The target is a HIT domain-containing protein from the PVC group, with the sequence: MNDCIFCKIVKGEIPSAKVYEDEQCLAFLDIGPLSWGHTLIVPKKHYERITEMPADEVAALSSVIPKLAAAVIKATDAEGLNVLQNNGRVSGQAVPHLHVHLIPRHAGDGLGYRWNAKSYPKGEMDRYHKKILGALG

The starting minibinder has the sequence: SPFSEKILETFARLMAKLFGPKALEIYLAFKKNGFDYEKFKADLEKLAEEFKGTEDADEFNSRKKHFLWVAEKFVEQ

A model of the two together, with the target as the first chain:
Amino acid sequence: MNDCIFCKIVKGEIPSAKVYEDEQCLAFLDIGPLSWGHTLIVPKKHYERITEMPADEVAALSSVIPKLAAAVIKATDAEGLNVLQNNGRVSGQAVPHLHVHLIPRHAGDGLGYRWNAKSYPKGEMDRYHKKILGALG
Amino acid sequence: SPFSEKILETFARLMAKLFGPKALEIYLAFKKNGFDYEKFKADLEKLAEEFKGTEDADEFNSRKKHFLWVAEKFVEQ
Repeated sequence: MNDCIFCKIVKGEIPSAKVYEDEQCLAFLDIGPLSWGHTLIVPKKHYERITEMPADEVAALSSVIPKLAAAVIKATDAEGLNVLQNNGRVSGQAVPHLHVHLIPRHAGDGLGYRWNAKSYPKGEMDRYHKKILGALG
Repeated sequence: SPFSEKILETFARLMAKLFGPKALEIYLAFKKNGFDYEKFKADLEKLAEEFKGTEDADEFNSRKKHFLWVAEKFVEQ
């Protein structure tokens, strides 16, 4: 993709702080980290959303997460880690090229990761259950 | 070196294509003024104010931070 910053990083046209590379993916530090050591993992091929990515390529991308996560945790002394992948602007995807975040977490880090849980109204859980099953076919 | 004028220009032209010509104008001033990093940073931060509250705010800020990192590495060498 000619206008994608992550594609340019993959091609070596724009530098990054790389930490891992193979034939299918590249990992580098997030330049605006939520915590020190915040790392991104991207497929080398341009896909915007996980629903557009072939299953075998998702598997290849995912296979590098355990080793990279362990290295990030060790380097930062993190007490926890988020593995986060956002799809779409409303979910927080700022660059429209699929990327997995590895975000080191520490007690009291103030990142404010708390979403308001809801309860289903009567009958609505069953309705959405059926809708999802129907969409799967 | 991965931190060259060619790389900076590539970044500036990408910013211009995505967000309009002002980022490229700021880069050209950066070059003309002898690569004054603090002024370049101030100019890009000022431009970012124009994107606050828009759909492009997060993307612009991520690209800005990256551009500043590349520029900083360039001037440090």

All structures and outcomes described here are computed predictions, and none has been tested by experiment.

The first round applies Trp69Leu to helix 4 of the binder, where the tryptophan lies against target Pro15, Ser16, Ala17 and Ile31. Under Trp69Leu, predicted binding is far worse than for the starting design, which remains the baseline. The variant cannot be placed reliably on the target. Leucine probably covers too little of the surface spanned by the broad indole ring.

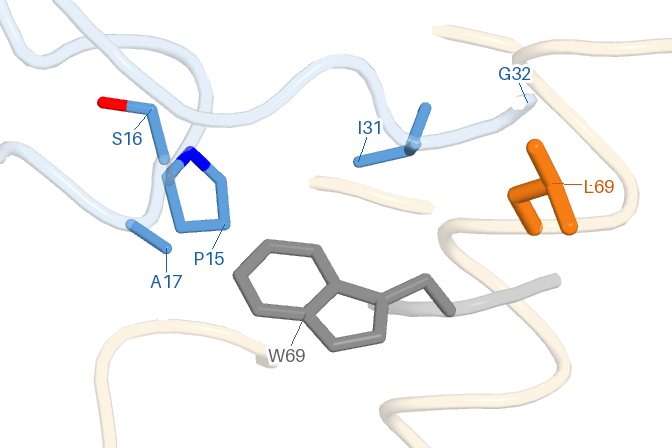
Trp69Leu is shown with the old side chain in gray, the new one in orange, and target Pro15, Ser16, Ala17, Ile31 and Gly32 in blue. In every panel, a dashed line is a polar contact in that particular model; the description keeps to bonds found in a majority of the models.

Phe11Tyr adds a hydroxyl to a ring in binder helix 1 that touches target Ile5 and Ile14. In this variant, modelled recognition of the target is poorer than in the baseline. No dependable bound arrangement emerges, but a polar group is plausibly costly to bury beside these isoleucines.

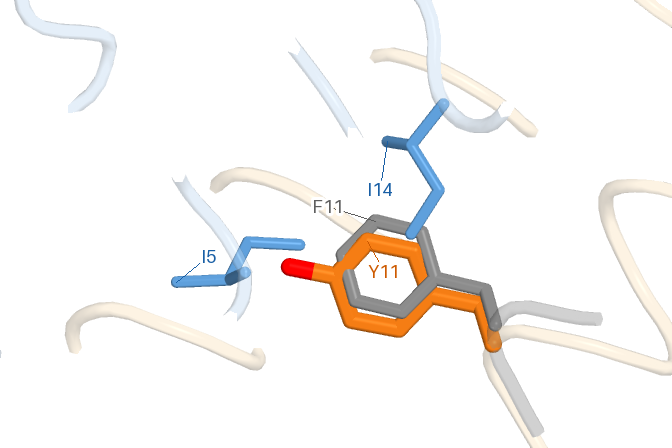
Phe11Tyr is shown beside target Ile5 and Ile14.

Ile7Ser replaces another helix 1 residue, one that rests on target Pro15. The sequence containing Ile7Ser is predicted to bind far more tightly and becomes the baseline. Serine still touches Pro15, and binder Thr10 now reaches target Lys8 and Ile14. The smaller side chain may let the helix settle closer to the target loop.

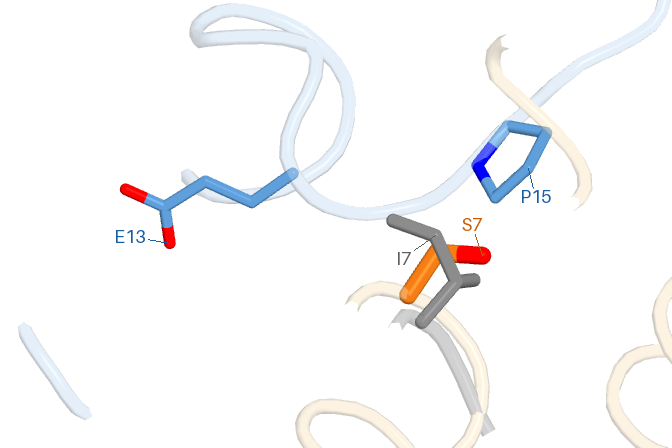
Ile7Ser is shown with target Glu13 and Pro15.

Further along helix 1, Leu18Tyr alters a residue that only grazes target Asp3. Under this mutation, predicted binding is essentially unaffected, and leucine is retained. The tyrosine lies against Asp3 and hydrogen-bonds to its backbone, while a salt bridge between binder Glu59 and target Arg89 disappears. The gain and loss may offset each other.

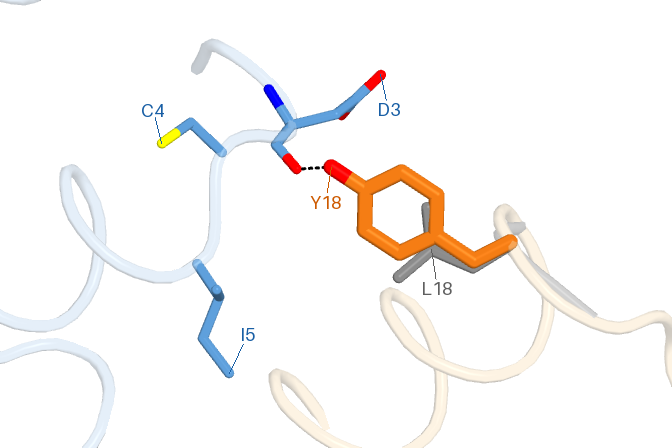
Leu18Tyr is shown near target Asp3, Cys4 and Ile5.

Leu14Ala shortens a helix 1 side chain that contacts target Asp3, Ile5 and Lys8. In the Leu14Ala variant, computed recognition is far poorer than in the baseline. Alanine keeps Ile5 and Lys8 but loses Asp3. New contacts from binder Asp56 to target Arg89 and from binder Glu59 to target Ala94 do not compensate, suggesting that this site needs leucine's nonpolar bulk.

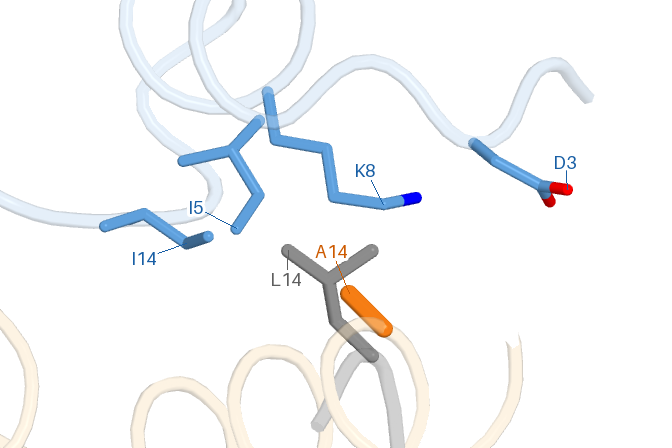
Leu14Ala is shown among target Asp3, Ile5, Lys8 and Ile14.

Thr10Tyr places an aromatic ring in helix 1, where threonine meets target Lys8 and Ile14. The sequence containing it is expected to bind far more loosely than the baseline. Tyrosine trades those partners for target Glu13, and binder Glu59 loses its salt bridge to target Arg89. The ring is probably too large for the space that threonine occupies.

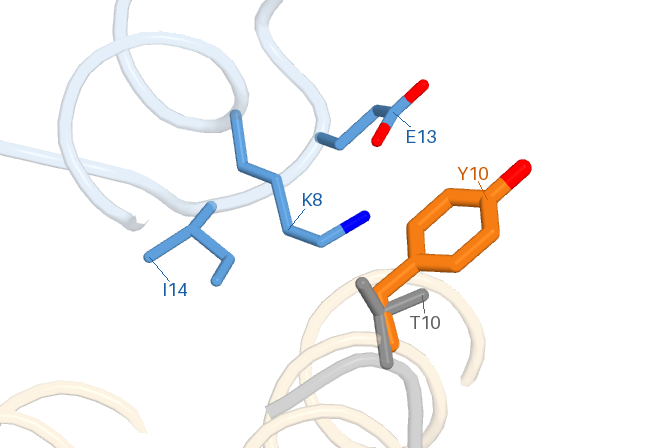
Thr10Tyr is shown with target Lys8, Glu13 and Ile14.

The next round combines Phe3Tyr/Ser7Val/Phe11Asp. In the baseline, binder Phe3, in the loop before helix 1, joins Ser7 against target Pro15, while binder Phe11 touches target Ile5 and Ile14. Under these mutations, predicted binding is far worse, and the binder's position on the target becomes uncertain. A charged aspartate facing the isoleucines is a plausible cause, although the three effects cannot be separated.

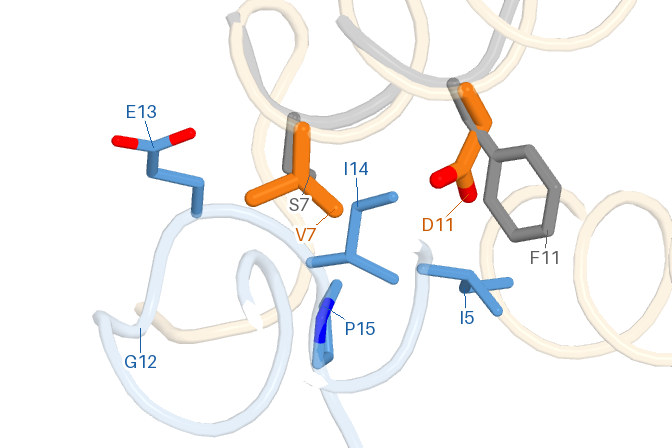
Ser7Val and Phe11Asp are shown with the variant laid onto the baseline pose, beside target Ile5, Gly12, Glu13, Ile14 and Pro15.

Lys65Ile changes a helix 4 residue in marginal contact with target Ile31 and Gly32. In this variant, predicted recognition is about equal to that of the baseline, so lysine stays. Isoleucine settles against Ile31, but the salt bridge from binder Glu59 to target Arg89 is lost. Extra packing at this edge seems to bring little net benefit.

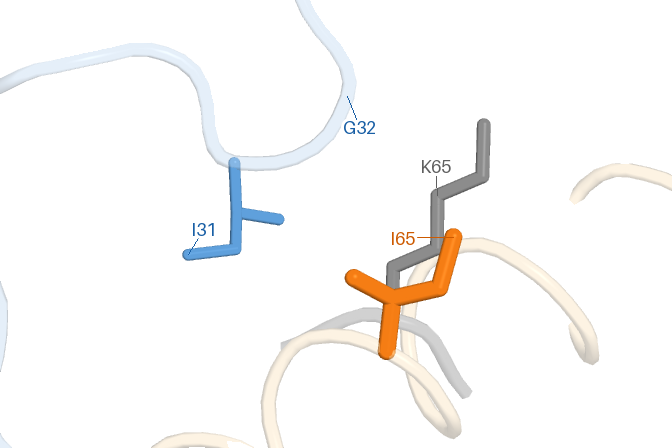
Lys65Ile is shown next to target Ile31 and Gly32.

His66Val removes a helix 4 imidazole that touches target Ile9 and Ile31 and hydrogen-bonds to the backbone of target Pro15. The sequence containing His66Val is modelled as binding more loosely. Valine contacts target Ile5 and Ile31, but its side chain cannot make the hydrogen bond. Binder Ser7, Thr10 and Lys17 lose interactions, while Glu55, Glu59 and Arg63 gain others at target Arg89 and Ala94. The histidine may therefore help hold the whole binder in register.

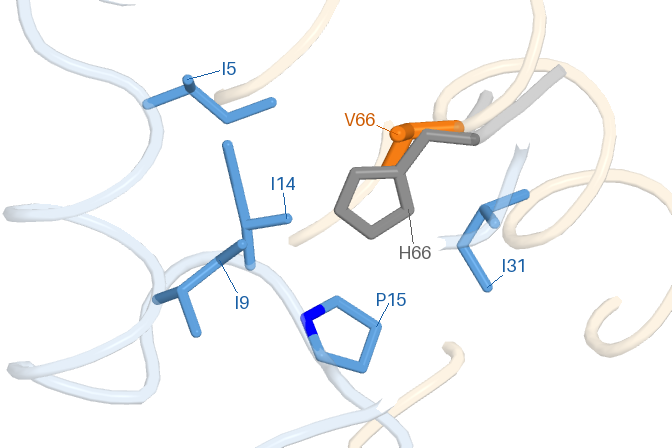
His66Val is shown with target Ile5, Ile9, Ile14, Pro15 and Ile31.

Lys65Arg preserves the positive charge of the binder residue that skims target Ile31 and Gly32. Under Lys65Arg, computed binding is about the same, and the baseline stands. Arginine rests on Gly32 without other contacts changing, consistent with a tolerant position at the rim of the interface.

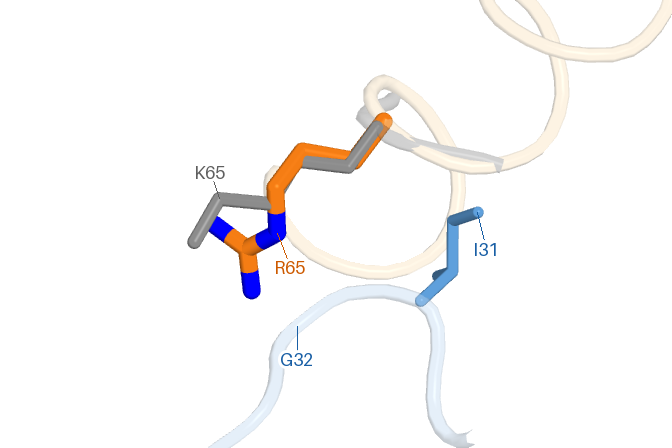
Lys65Arg is shown beside target Ile31 and Gly32.

Trp69Met puts a flexible side chain in place of the binder's indole over target Pro15, Ser16, Ala17 and Ile31. In the Trp69Met variant, predicted recognition is far poorer than in the baseline. Methionine retains only Ile31, and binder Ser7, Thr10 and Glu59 also lose contacts. As with leucine, hydrophobicity alone appears unable to replace a wide, rigid ring.

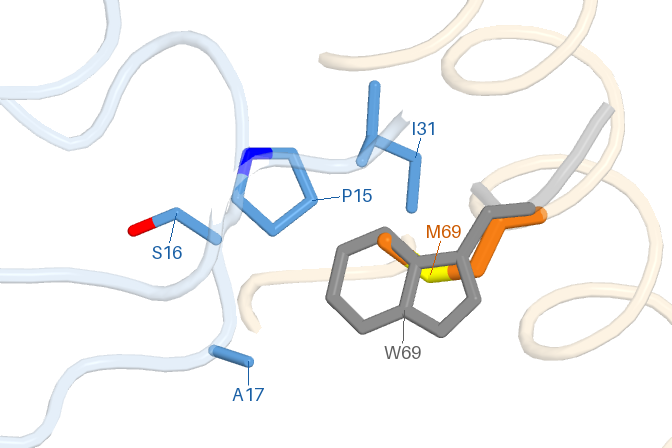
Trp69Met is shown against target Pro15, Ser16, Ala17 and Ile31.

Thr10Ile/Lys46Ala/Phe67Met alters binder helices 1, 3 and 4, respectively. Thr10 touches target Lys8 and Ile14, whereas the other two residues make no persistent contact. The sequence containing these mutations is predicted to bind more tightly, and all three enter the baseline. Ile10 keeps threonine's partners and adds target Glu13. Binder Ser7 now hydrogen-bonds to the Glu13 backbone, and binder Lys65 meets target Ile31. The added packing of Ile10 may contribute, but Ala46 and Met67, still without lasting target contacts, could act through the binder's fold.

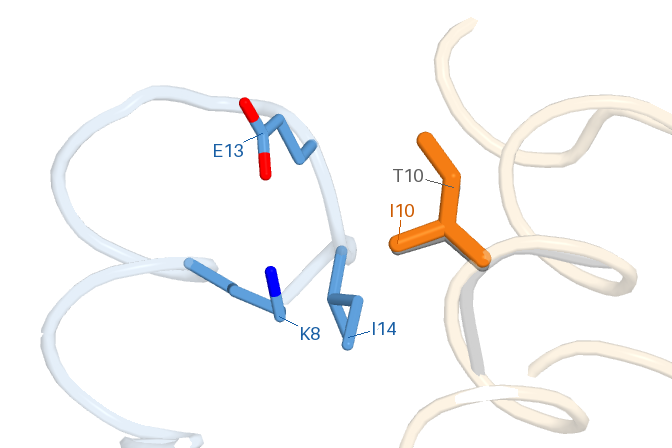
Thr10Ile is shown with target Lys8, Glu13 and Ile14.

Arg63His exchanges a helix 4 residue that leans on target Ile5. Under Arg63His, predicted binding is far better, and the variant becomes the baseline. Histidine keeps the Ile5 contact. Binder Glu55 gains packing and a salt bridge with target Arg89, and binder His66 trades target Ile9 for Ser16, while binder Ile10 and Lys65 release target Ile14 and Ile31, respectively. A compact, largely neutral ring may suit the nonpolar Ile5 better than a long cation, although this mixed exchange of contacts does not fully explain so large a gain.

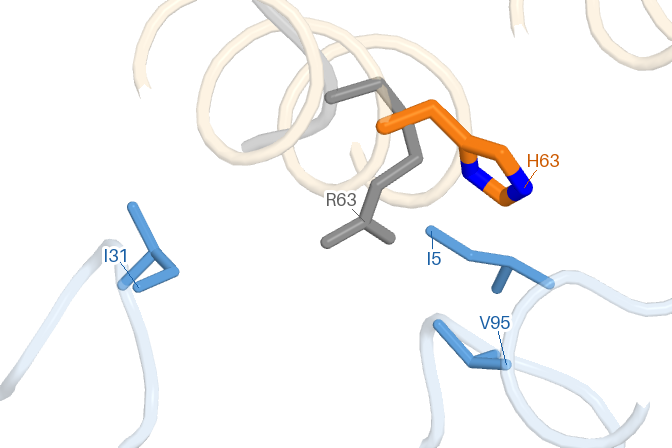
Arg63His is shown among target Ile5, Ile31 and Val95.

Phe3Asp introduces a charge into the binder's N-terminal loop, where the phenyl ring lies on target Pro15. In this variant, modelled recognition is poorer than in the baseline. Aspartate makes no lasting contact, and neighbouring binder Pro2 also leaves Pro15. The aromatic ring probably holds this end of the binder against the target proline.

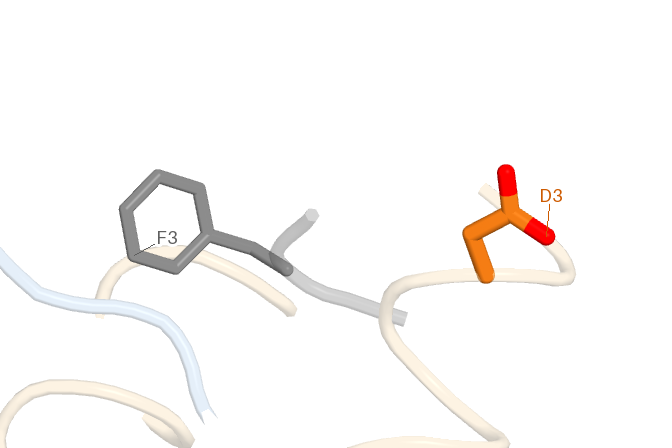
Phe3Asp is shown with the baseline binder laid onto the new pose, where no target residue is near enough to be drawn.

His63Tyr enlarges the binder ring that adjoins target Ile5. The sequence containing His63Tyr is expected to bind more loosely than the baseline. Tyrosine keeps Ile5 and hydrogen-bonds to its backbone, yet binder Ile10 and Leu14 lose target Lys8, and binder Glu55 loses its packing against target Arg89. Like arginine, tyrosine may be too long to let the surrounding interface seat well.

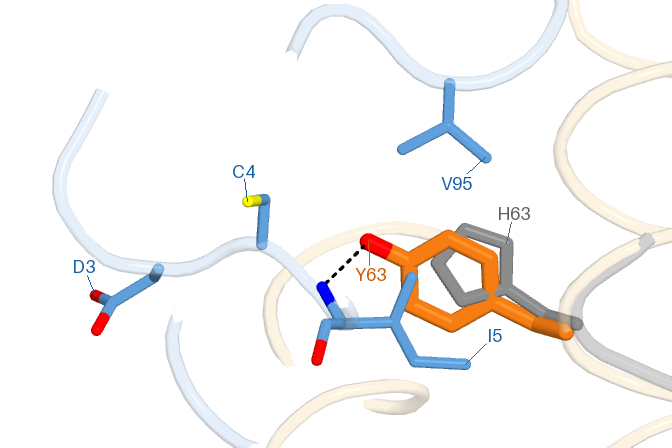
His63Tyr is shown with target Asp3, Cys4, Ile5 and Val95.

Ser7Leu/Glu55Asp/Asp58Phe changes helix 1, a loop and helix 4 of the binder. Ser7 hydrogen-bonds to the backbone of target Glu13, Glu55 engages target Arg89 through packing, a salt bridge and a backbone hydrogen bond, and Asp58 just brushes target Ala94. Under this combination, predicted binding is far worse. Leu7 contacts target Ile14 and Pro15, Asp55 keeps the packing and salt bridge, and Phe58 rests on Ala94, but the hydrogen bonds are gone. Binder Ile10 and His66 also lose contacts, although Glu59 reaches target Pro96. Renewed bulk at position 7 is a plausible cause, given Ile7Ser, but is not isolated here.

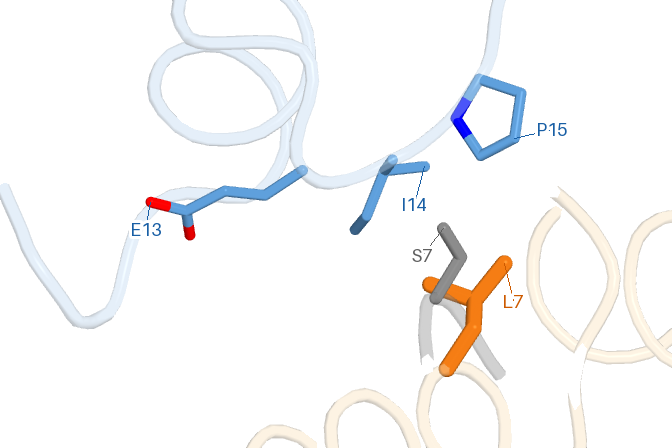
Ser7Leu is shown beside target Glu13, Ile14 and Pro15.

Trp69Val substitutes a small branched residue for the binder tryptophan spanning target Pro15, Ser16, Ala17 and Ile31. In the Trp69Val variant, computed recognition is far poorer than in the baseline. Valine reaches only Ile31, and binder His66 loses target Ser16. Leaving this target loop uncovered is again the likely penalty.

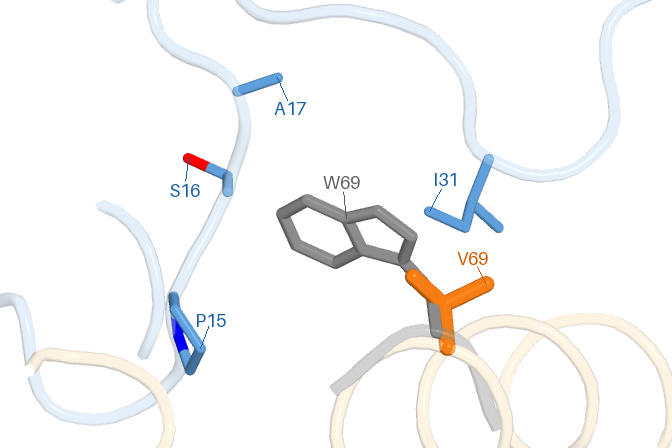
Trp69Val is shown with target Pro15, Ser16, Ala17 and Ile31.

Phe11Ile/Glu55Lys/Met67Leu replaces the binder's ring on target Ile5 and Ile14, its acidic partner for target Arg89, and a methionine without persistent target contact. The resulting sequence is predicted to bind about as tightly as the baseline and is not carried forward. Ile11 keeps only Ile14, Lys55 touches Arg89 without the salt bridge or hydrogen bond, and Leu67 remains unengaged. Binder Ile10, Asp58 and Lys65 gain contacts while Ser7 and His66 lose some, so opposing effects may cancel.

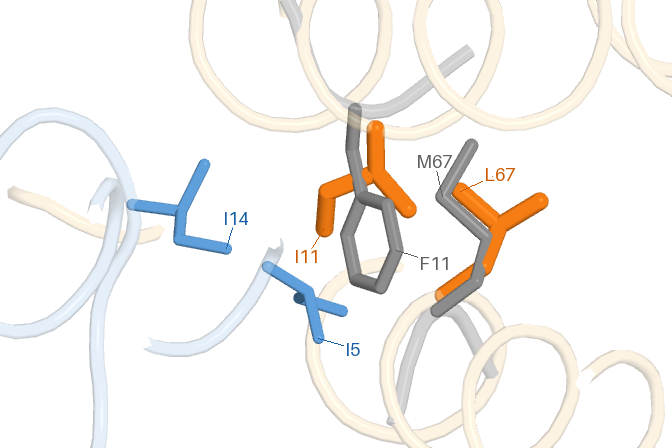
Phe11Ile and Met67Leu are shown with target Ile5 and Ile14.

The best design overall carries Ile7Ser/Thr10Ile/Lys46Ala/Arg63His/Phe67Met. It has a confidently modelled interface and is predicted to bind far better than the starting design. Its sequence is: SPFSEKSLEIFARLMAKLFGPKALEIYLAFKKNGFDYEKFKADLEALAEEFKGTEDADEFNSHKKHMLWVAEKFVEQ

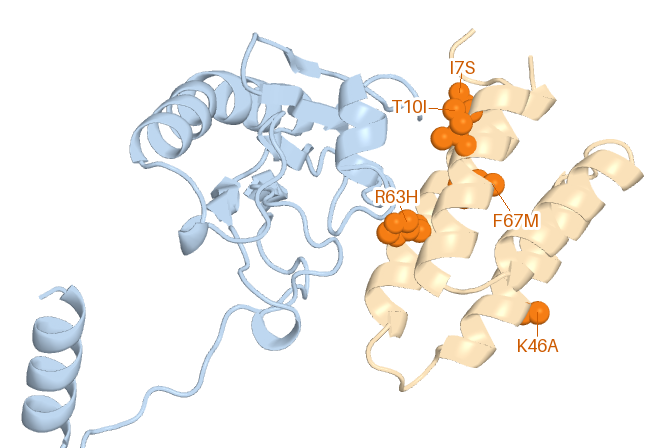
The whole final complex is shown with the target in pale blue, the binder in pale orange, and side chains that differ from the start as orange spheres.

The predictions favor a binder that covers the target's largely nonpolar surface around Ile5, Ile14, Pro15 and Ile31 with closely fitted side chains. On binder helix 4, this means the broad ring of Trp69, the hydrogen bond from His66 to the target backbone, and a compact histidine at position 63. On helix 1, it means a small serine at 7, a nonpolar residue at 11 and leucine's bulk at 14, supported by aromatic Phe3 in the preceding loop. Binder position 10 accommodates a modest branched residue, although isoleucine appears only alongside other mutations. Position 65 is tolerant, and the salt bridge from binder Glu55 to target Arg89 may be dispensable.

The predictions disfavor aliphatic replacements for binder Trp69 or His66, truncation of Leu14, bulky residues at 7, tyrosine at 10, long side chains at 63, added polarity at 11 and negative charge at 3. A new contact at the mutated site does not by itself improve predicted binding, particularly when it comes at the expense of contacts elsewhere.